The target is a YbaB/EbfC family DNA-binding protein from Nonomuraea deserti, or possibly one domain of it. Its binding site spans several helices and neighbouring loops, mixing hydrophobic and charged side chains.

Target sequence: MAVSEPDAAIGRLESLTGTGESPGGRARAVVSAGGLVEEISLGPRAMRMTSQELTAEVLAAVEGARTDERRKAQQVMSEALGEAIAPDELDPDKVAARLARMLASVEALRPSGQV

The starting design is a 71-residue minibinder with two helices: SELKKKIEEIRKEAKEEAEELKEEGKELVEEFKEEGKEAEDKAKIIAAFLAIQGQYVVNTVEGLLAIIEAN

In silico complex, binder last:
Amino acid sequence: MAVSEPDAAIGRLESLTGTGESPGGRARAVVSAGGLVEEISLGPRAMRMTSQELTAEVLAAVEGARTDERRKAQQVMSEALGEAIAPDELDPDKVAARLARMLASVEALRPSGQV
Amino acid sequence: SELKKKIEEIRKEAKEEAEELKEEGKELVEEFKEEGKEAEDKAKIIAAFLAIQGQYVVNTVEGLLAIIEAN
């Protein structure tokens, strides 16, 4: 049985990875489809940073990797569909808005500075 | 204990959002089933994308909650 065109596109979406580096290049991250972090790599100068600086570098690398994965996924979708995704139920902004609401709920659990 | 209850609430909400996206994908496939194979195939690709975005929500929330629980 030959693999159909939708199966190939779905396989590409499910096998994508994204990579990202912190702005200073001191941390690098790799994420899989769905944003699961698969790898964190630290550069040779990482041990010169404070724990807070290192944490910020790692989080920036992870966010960069997740952005890269989403960008690649958008490209796969555009190629497979022949242009932009079109009903409202498929709107990436709708999905992003749901994610943003969930992230805000999680951030509300963290101690915050003065508001 | 109060924090653990709030964490479990948010975890549940994340899984519900993921399931909702998955259901939206299924409804999309059904909607385009009668429009022809090309339309149905595109709907299947979009459904897979929505399921992956649902997993994104769960993985992101679980990761942040794990950090909060560790601190």

All structures and effects on binding here are computed, reflecting how a predictive model judges the interface, and none is measured. Mutations are always in the binder and are made on the template, the best design so far.

The first design makes Glu2Lys and Asn71Gln at the binder's two ends, where neither residue holds a steady contact. The predicted effect is positive, and this becomes the template. Lys2 stays clear of the target and Gln71 only grazes its Pro111, so the contacts do little to explain the gain.

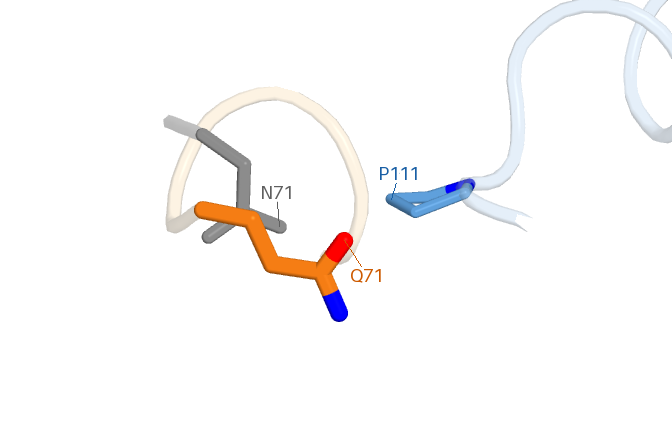
Asn71Gln beside target Pro111, with the old side chain in gray, the new one in orange and target residues in blue. Each close-up shows one of several predicted models, with close polar atoms joined by dashes; a bond that most other predictions lack is treated as absent in the text.

Next come Glu13His, Asp41Gly, Ile45Tyr and Gln55Met. Glu13 rests on target Met102, Asp41 on target Pro6, and Gln55 brushes target Gly34, while Ile45 nestles among target Pro6, Ala9, Met77 and Ala80. The set is predicted to diminish binding sharply and is dropped. No reliable pose emerges. Tyrosine may fit that hydrophobic patch poorly, and glycine may loosen the helix.

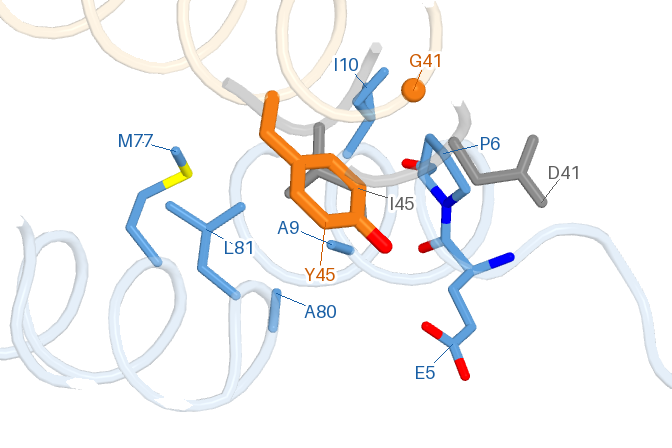
Ile45Tyr and Asp41Gly near target Pro6, Ala9, Met77 and Ala80.

Tyr56Ser and Leu64Ile alter the second helix. Tyr56 lies against target Gly34, Gly35, Arg66, Arg70 and Leu99, and Leu64 against target Leu59, Leu103 and Val106. The pair is predicted to be neutral, leaving the template unchanged. Ser56 hydrogen-bonds to target Arg66, and Ile64 retains much of the leucine's packing. The aromatic ring appears dispensable.

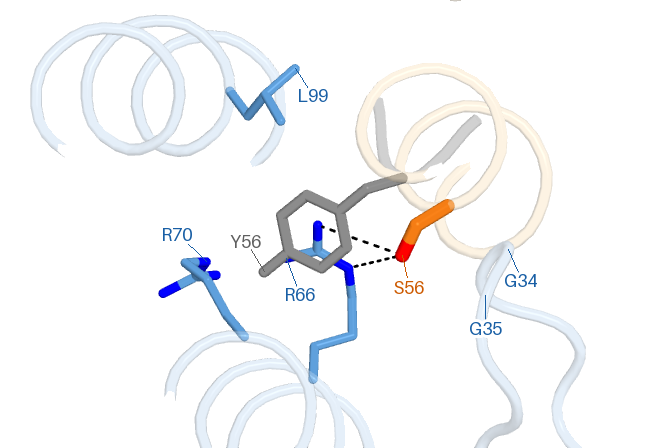
Tyr56Ser with target Gly34, Gly35, Arg66, Arg70 and Leu99.

Glu24Ser removes a side chain that sits near target Glu89 and forms a salt bridge with target Arg98, while Lys44Met replaces one that skims target Ile10. This design comes out behind in the prediction and is set aside. Met44 adds no real contact, and Ser24 hardly reaches the target's Glu89. Serine may be too short here.

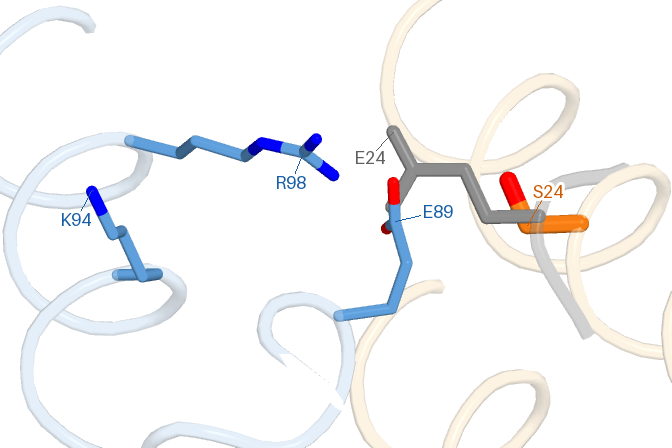
Glu24Ser near target Glu89, Lys94 and Arg98.

Glu17Leu is paired with Ala48Glu. Glu17 forms salt bridges with target Arg98 and Arg101 and touches target Met102, while Ala48 sits on target Ile10. The predicted effect is negative, so the template stands. Leu17 trades the salt bridges for packing on target Arg98 and Met102. Glu48 brings a charge against target Ile10 and Leu13, close to the like-charged Glu14, a plausible source of the penalty.

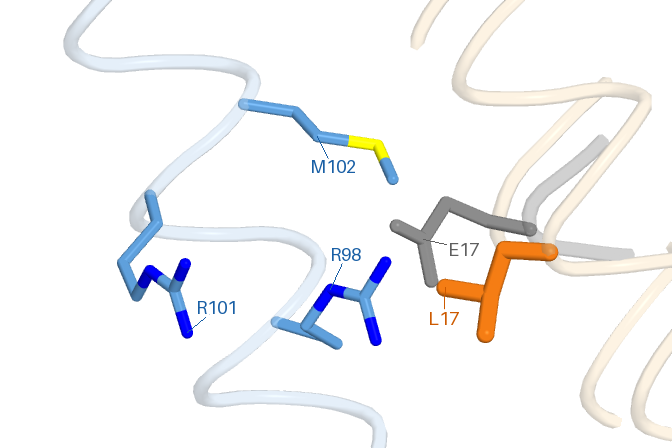
Glu17Leu with target Arg98, Arg101 and Met102.

Ile45Thr and Val61Ala shrink two hydrophobic side chains, one in the patch around target Ala9 and Met77, the other on target Met102. They are predicted to be highly damaging and are discarded. The model cannot place the binder with confidence, perhaps because too much nonpolar contact is lost.

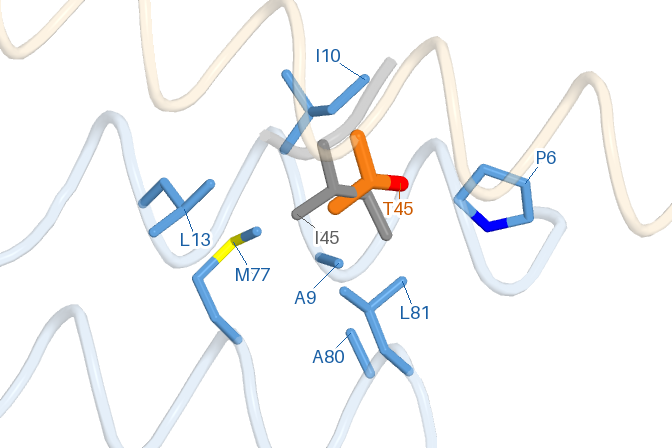
Ile45Thr among target Pro6, Ala9, Met77 and Ala80.

Another design combines Glu17Lys, Ile45Asn and Leu50Gln. The original residues meet, respectively, the target's Arg98, Arg101 and Met102, its Ala9–Met77 patch, and its Glu89. It falls far behind in the prediction and is not kept. Again there is no trustworthy pose. Lysine would face positive charges, and asparagine a greasy surface. Every loss of Ile45 has fared badly, though always alongside other mutations.

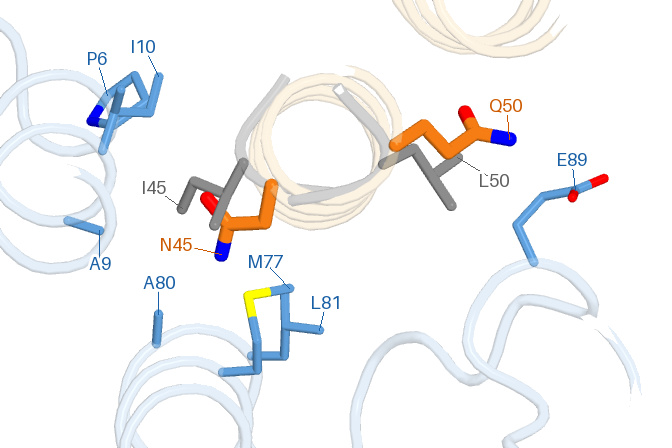
Ile45Asn and Leu50Gln, overlaid on the earlier design's pose, near target Ala9, Met77 and Glu89.

Ile46Tyr, Tyr56Gln and Leu64Asn arrive together. Ile46 touches target Leu81, Pro87 and Leu90, Tyr56 spans target Gly34 to Arg70, and Leu64 meets target Leu59, Leu103 and Val106. The combination is predicted to boost binding and becomes the template. Tyr46 contacts target Met77, Leu90, Pro92 and Val95 and hydrogen-bonds to the Asp91 backbone. Gln56 keeps a backbone bond to target Gly34 and adds hydrogen bonds to Glu69, Arg70 and the Arg66 backbone. Asn64 touches only target Val106. The new polar bonds may account for the gain, since glutamine both donates and accepts them.

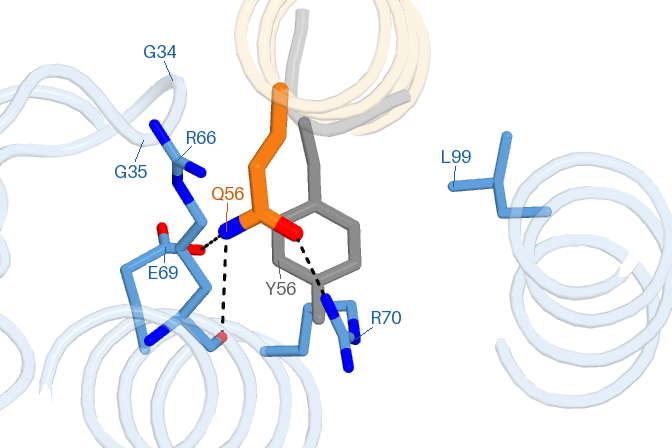
Tyr56Gln with target Gly34, Arg66, Glu69 and Arg70.

Glu38Ser, Lys44Met and Asn64Ser follow. Glu38 and Lys44 lightly touch target Ile85 and Ile10, respectively, and Asn64 leans on target Val106. The design is predicted to be deleterious and is dropped. Ser38 loses contact, Met44 gains none, and Ser64 just brushes target Leu103. Serine may leave position 64 underfilled.

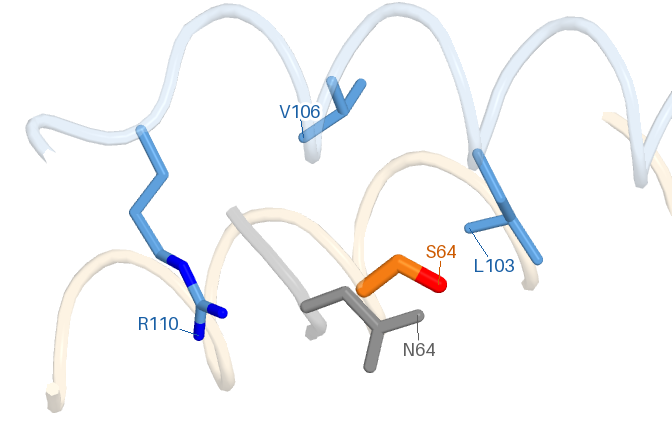
Asn64Ser near target Leu103, Val106 and Arg110.

Glu13Lys and Asp41Glu change the residues resting on target Met102 and Pro6. The predicted effect is negative, and the template stays. Both contacts survive, so they offer no clear explanation, although binder Thr60 loses a hydrogen bond to target Arg66.

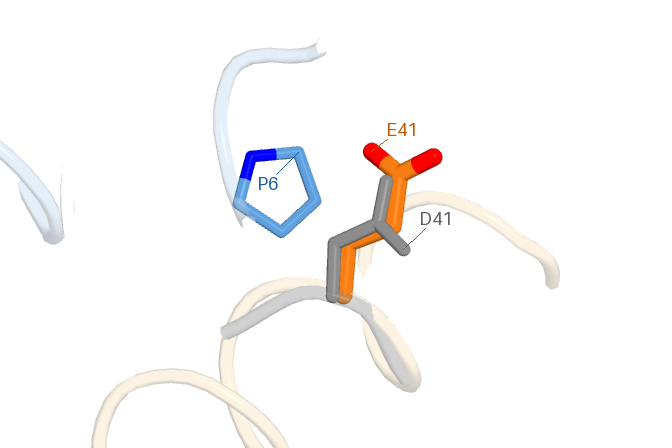
Asp41Glu beside target Pro6.

Glu17Leu returns, now with Phe49Lys. Glu17 is salt-bridged to target Arg98, and Phe49 sits among target Leu13, Ala73, Met77, Pro92 and Val95. The pair is predicted to be tolerated, with no gain, and is not carried forward. Leu17 lies along target Arg98, while Lys49 keeps only target Met77. Neither the salt bridge nor the ring seems essential.

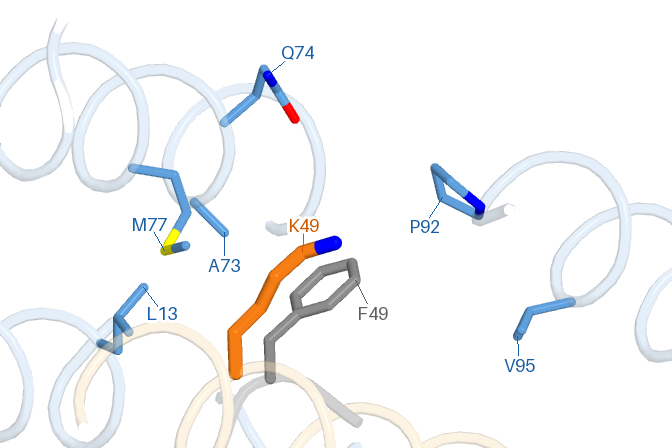
Phe49Lys with target Leu13, Ala73, Met77, Pro92 and Val95.

Phe49Lys is then combined with Leu28Val, Thr60Gln and Leu65Ile. Phe49 occupies the same hydrophobic cluster, Leu28 touches target Leu90, Thr60 contacts target Leu103 and hydrogen-bonds to Arg66, and Leu65 grazes target Leu109. This design comes out ahead in the prediction and takes over as template. Val28 and Lys49 make less contact than their predecessors, but Gln60 lies against target Arg66 and Leu99, with a backbone hydrogen bond to the arginine, and Ile65 settles on target Val106. Better fit at 60 and 65 is a plausible, unisolated cause.

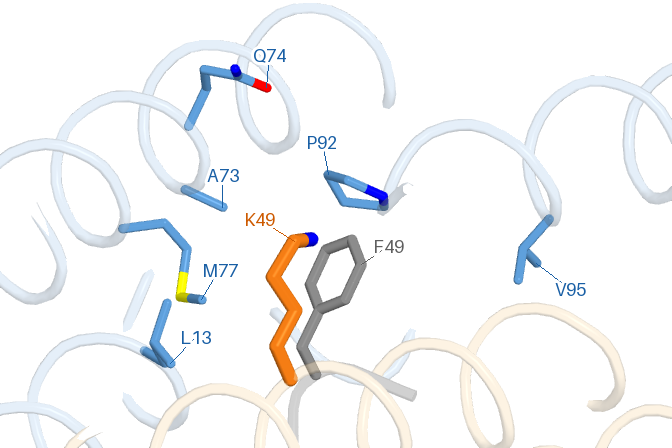
Phe49Lys near target Leu13, Met77 and Val95.

Lys6Tyr and Ala39Val replace a residue lying on target Leu109 and one at the fringe of target Ile85. They are predicted to diminish binding and are left out. Neither new residue holds a contact, and binder Leu3 also slips off target Leu109, suggesting a looser grip at this end.

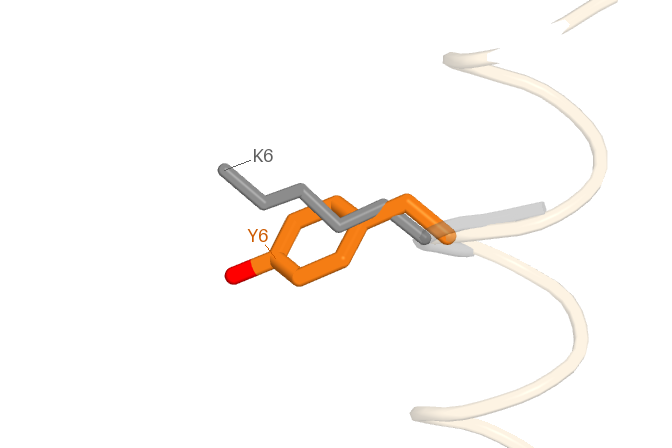
Lys6Tyr, with the old binder overlaid on the new pose and no target residue near enough to draw.

Phe32Met and Ala39Leu both concern target Ile85, which Phe32 presses against and Ala39 skims. The design comes out behind in the prediction, so the template holds. Met32 loses the contact and Leu39 remains marginal, so nothing appears to compensate.

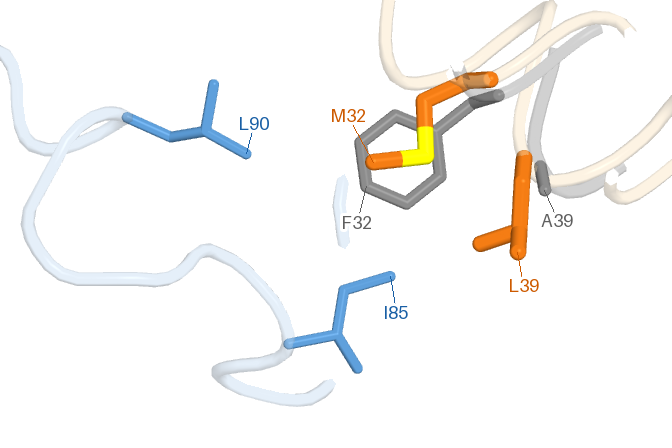
Phe32Met and Ala39Leu near target Ile85 and Leu90.

Glu17Leu is now paired with Glu31Lys. Glu17 touches target Met102 and forms a salt bridge with Arg98, while Glu31 sits near the like-charged target Glu89. The pair is predicted to be beneficial and becomes the template. Leu17 contacts target Val95, Arg98 and Met102, and Lys31 has no steady partner. Added hydrophobic packing and relieved repulsion could both help, but the leucine's mixed history argues against crediting it alone.

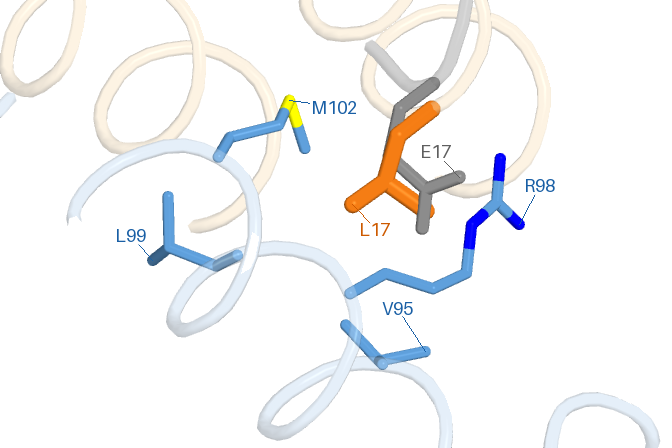
Glu17Leu with target Val95, Arg98, Leu99 and Met102.

Ile7Glu, Glu20Pro, Glu27Asp and Phe32Gln all fall in the first helix. Ile7 rests on target Leu109, Glu20 pairs with target Arg98, Glu27 is near target Glu89, and Phe32 now has no steady contact. The predicted effect is strongly negative, and the set is discarded. Glu7 only brushes target Val106, and the others hold no contact. Proline probably disrupts the helix as well as removing a salt bridge.

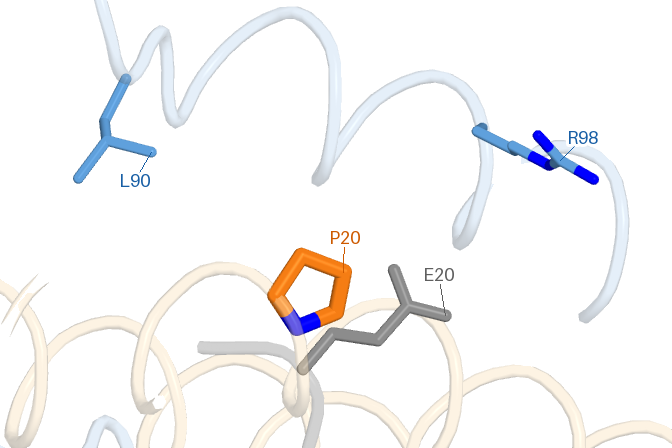
Glu20Pro near target Leu90 and Arg98.

Glu24Asn and Val61Ile come next. Glu24 touches target Glu89 and Leu90 and hydrogen-bonds to the Glu89 backbone, while Val61 meets target Met102. They are predicted to be very damaging and are not kept. Asn24 loses the hydrogen bond, probably for lack of reach. Ile61 extends to target Leu103 and Val106, yet binder Ile7, Ile10 and Leu17 lose contacts, hinting that the extra bulk shifts the fit.

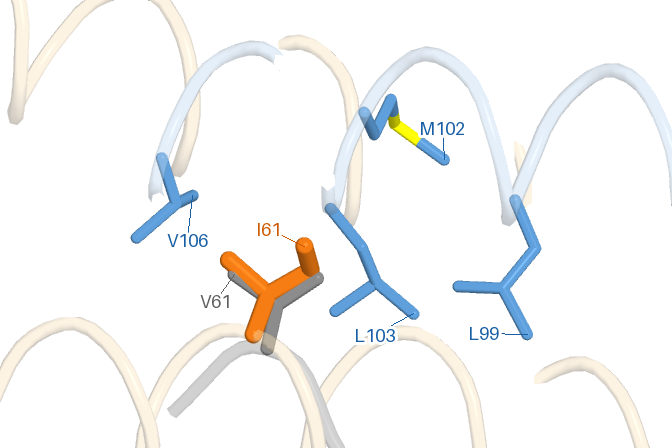
Val61Ile with target Leu99, Met102, Leu103 and Val106.

Leu3Glu and Ile67Tyr replace residues lying on target Leu109 and on target Val58 and Leu59, respectively. The design lands far behind in the prediction and is dropped. Glu3 scarcely touches target Leu109, while Tyr67 instead meets target Thr55 and hydrogen-bonds to Arg110. That bond apparently cannot repay the lost hydrophobic packing.

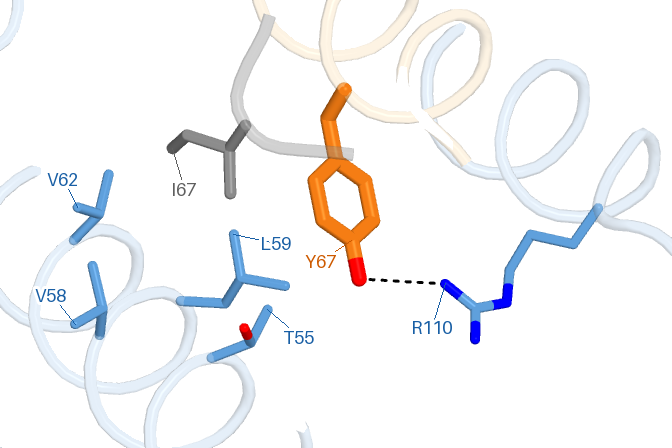
Ile67Tyr near target Thr55, Val58, Leu59 and Arg110.

Glu24Asp shortens the side chain bonded to the target's Glu89 backbone. Asn64Gln lengthens one that now touches target Leu59 and Leu103 and hydrogen-bonds to Arg66. The pair is predicted to be severely deleterious, and the template stands. Neither replacement keeps a steady contact, suggesting that length matters even when chemistry is conserved.

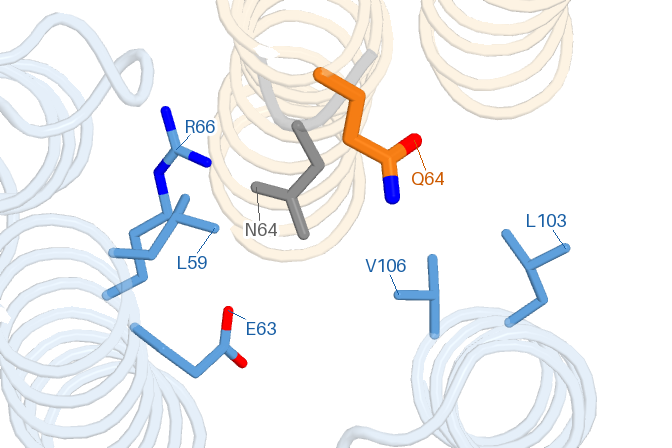
Asn64Gln near target Leu59, Arg66 and Leu103.

The best design overall carries Glu2Lys, Glu17Leu, Leu28Val, Glu31Lys, Ile46Tyr, Phe49Lys, Tyr56Gln, Thr60Gln, Leu64Asn, Leu65Ile and Asn71Gln. It comes out far ahead of the start in the prediction, with a confidently modelled interface.

Final sequence: SKLKKKIEEIRKEAKELAEELKEEGKEVVEKFKEEGKEAEDKAKIYAAKLAIQGQQVVNQVEGNIAIIEAQ

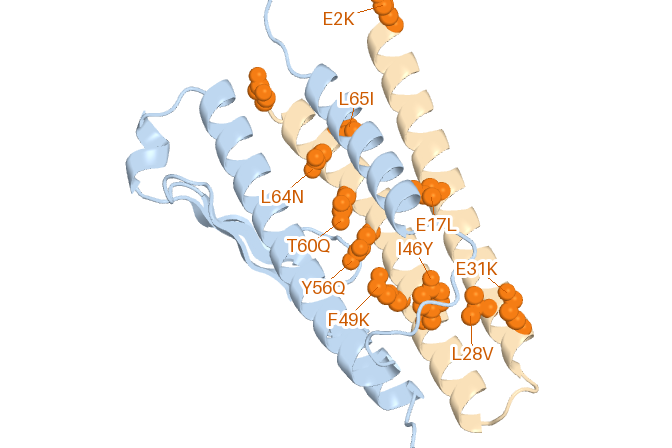
The final complex, with the target pale blue, the binder pale orange and side chains that differ from the start as orange spheres.

Against this target, the predictions favor aliphatic side chains on the hydrophobic patches, though mutations tested in groups leave individual credit uncertain. Binder Ile45 covers the target's Pro6, Ala9, Met77 and Ala80, with binder Tyr46 alongside. Binder Leu3, Ile7, Ile10, Leu17, Val61 and Ile65 line the target helix from Val95 to Leu109, and binder Ile67 covers target Val58 and Leu59.

Where the target offers backbone or charged groups, the predictions favor polar side chains of suitable length. These are binder Gln56 by target Gly34 and Glu69, Gln60 and Asn64 by target Arg66, Glu20 by target Arg98, and Glu24 by the target's Glu89 backbone. They disfavor designs that replace Ile45, shorten Glu24, resize Val61, swap Asn64 for serine or glutamine, put acids at binder positions 3, 7 or 48, or introduce proline or glycine within a helix.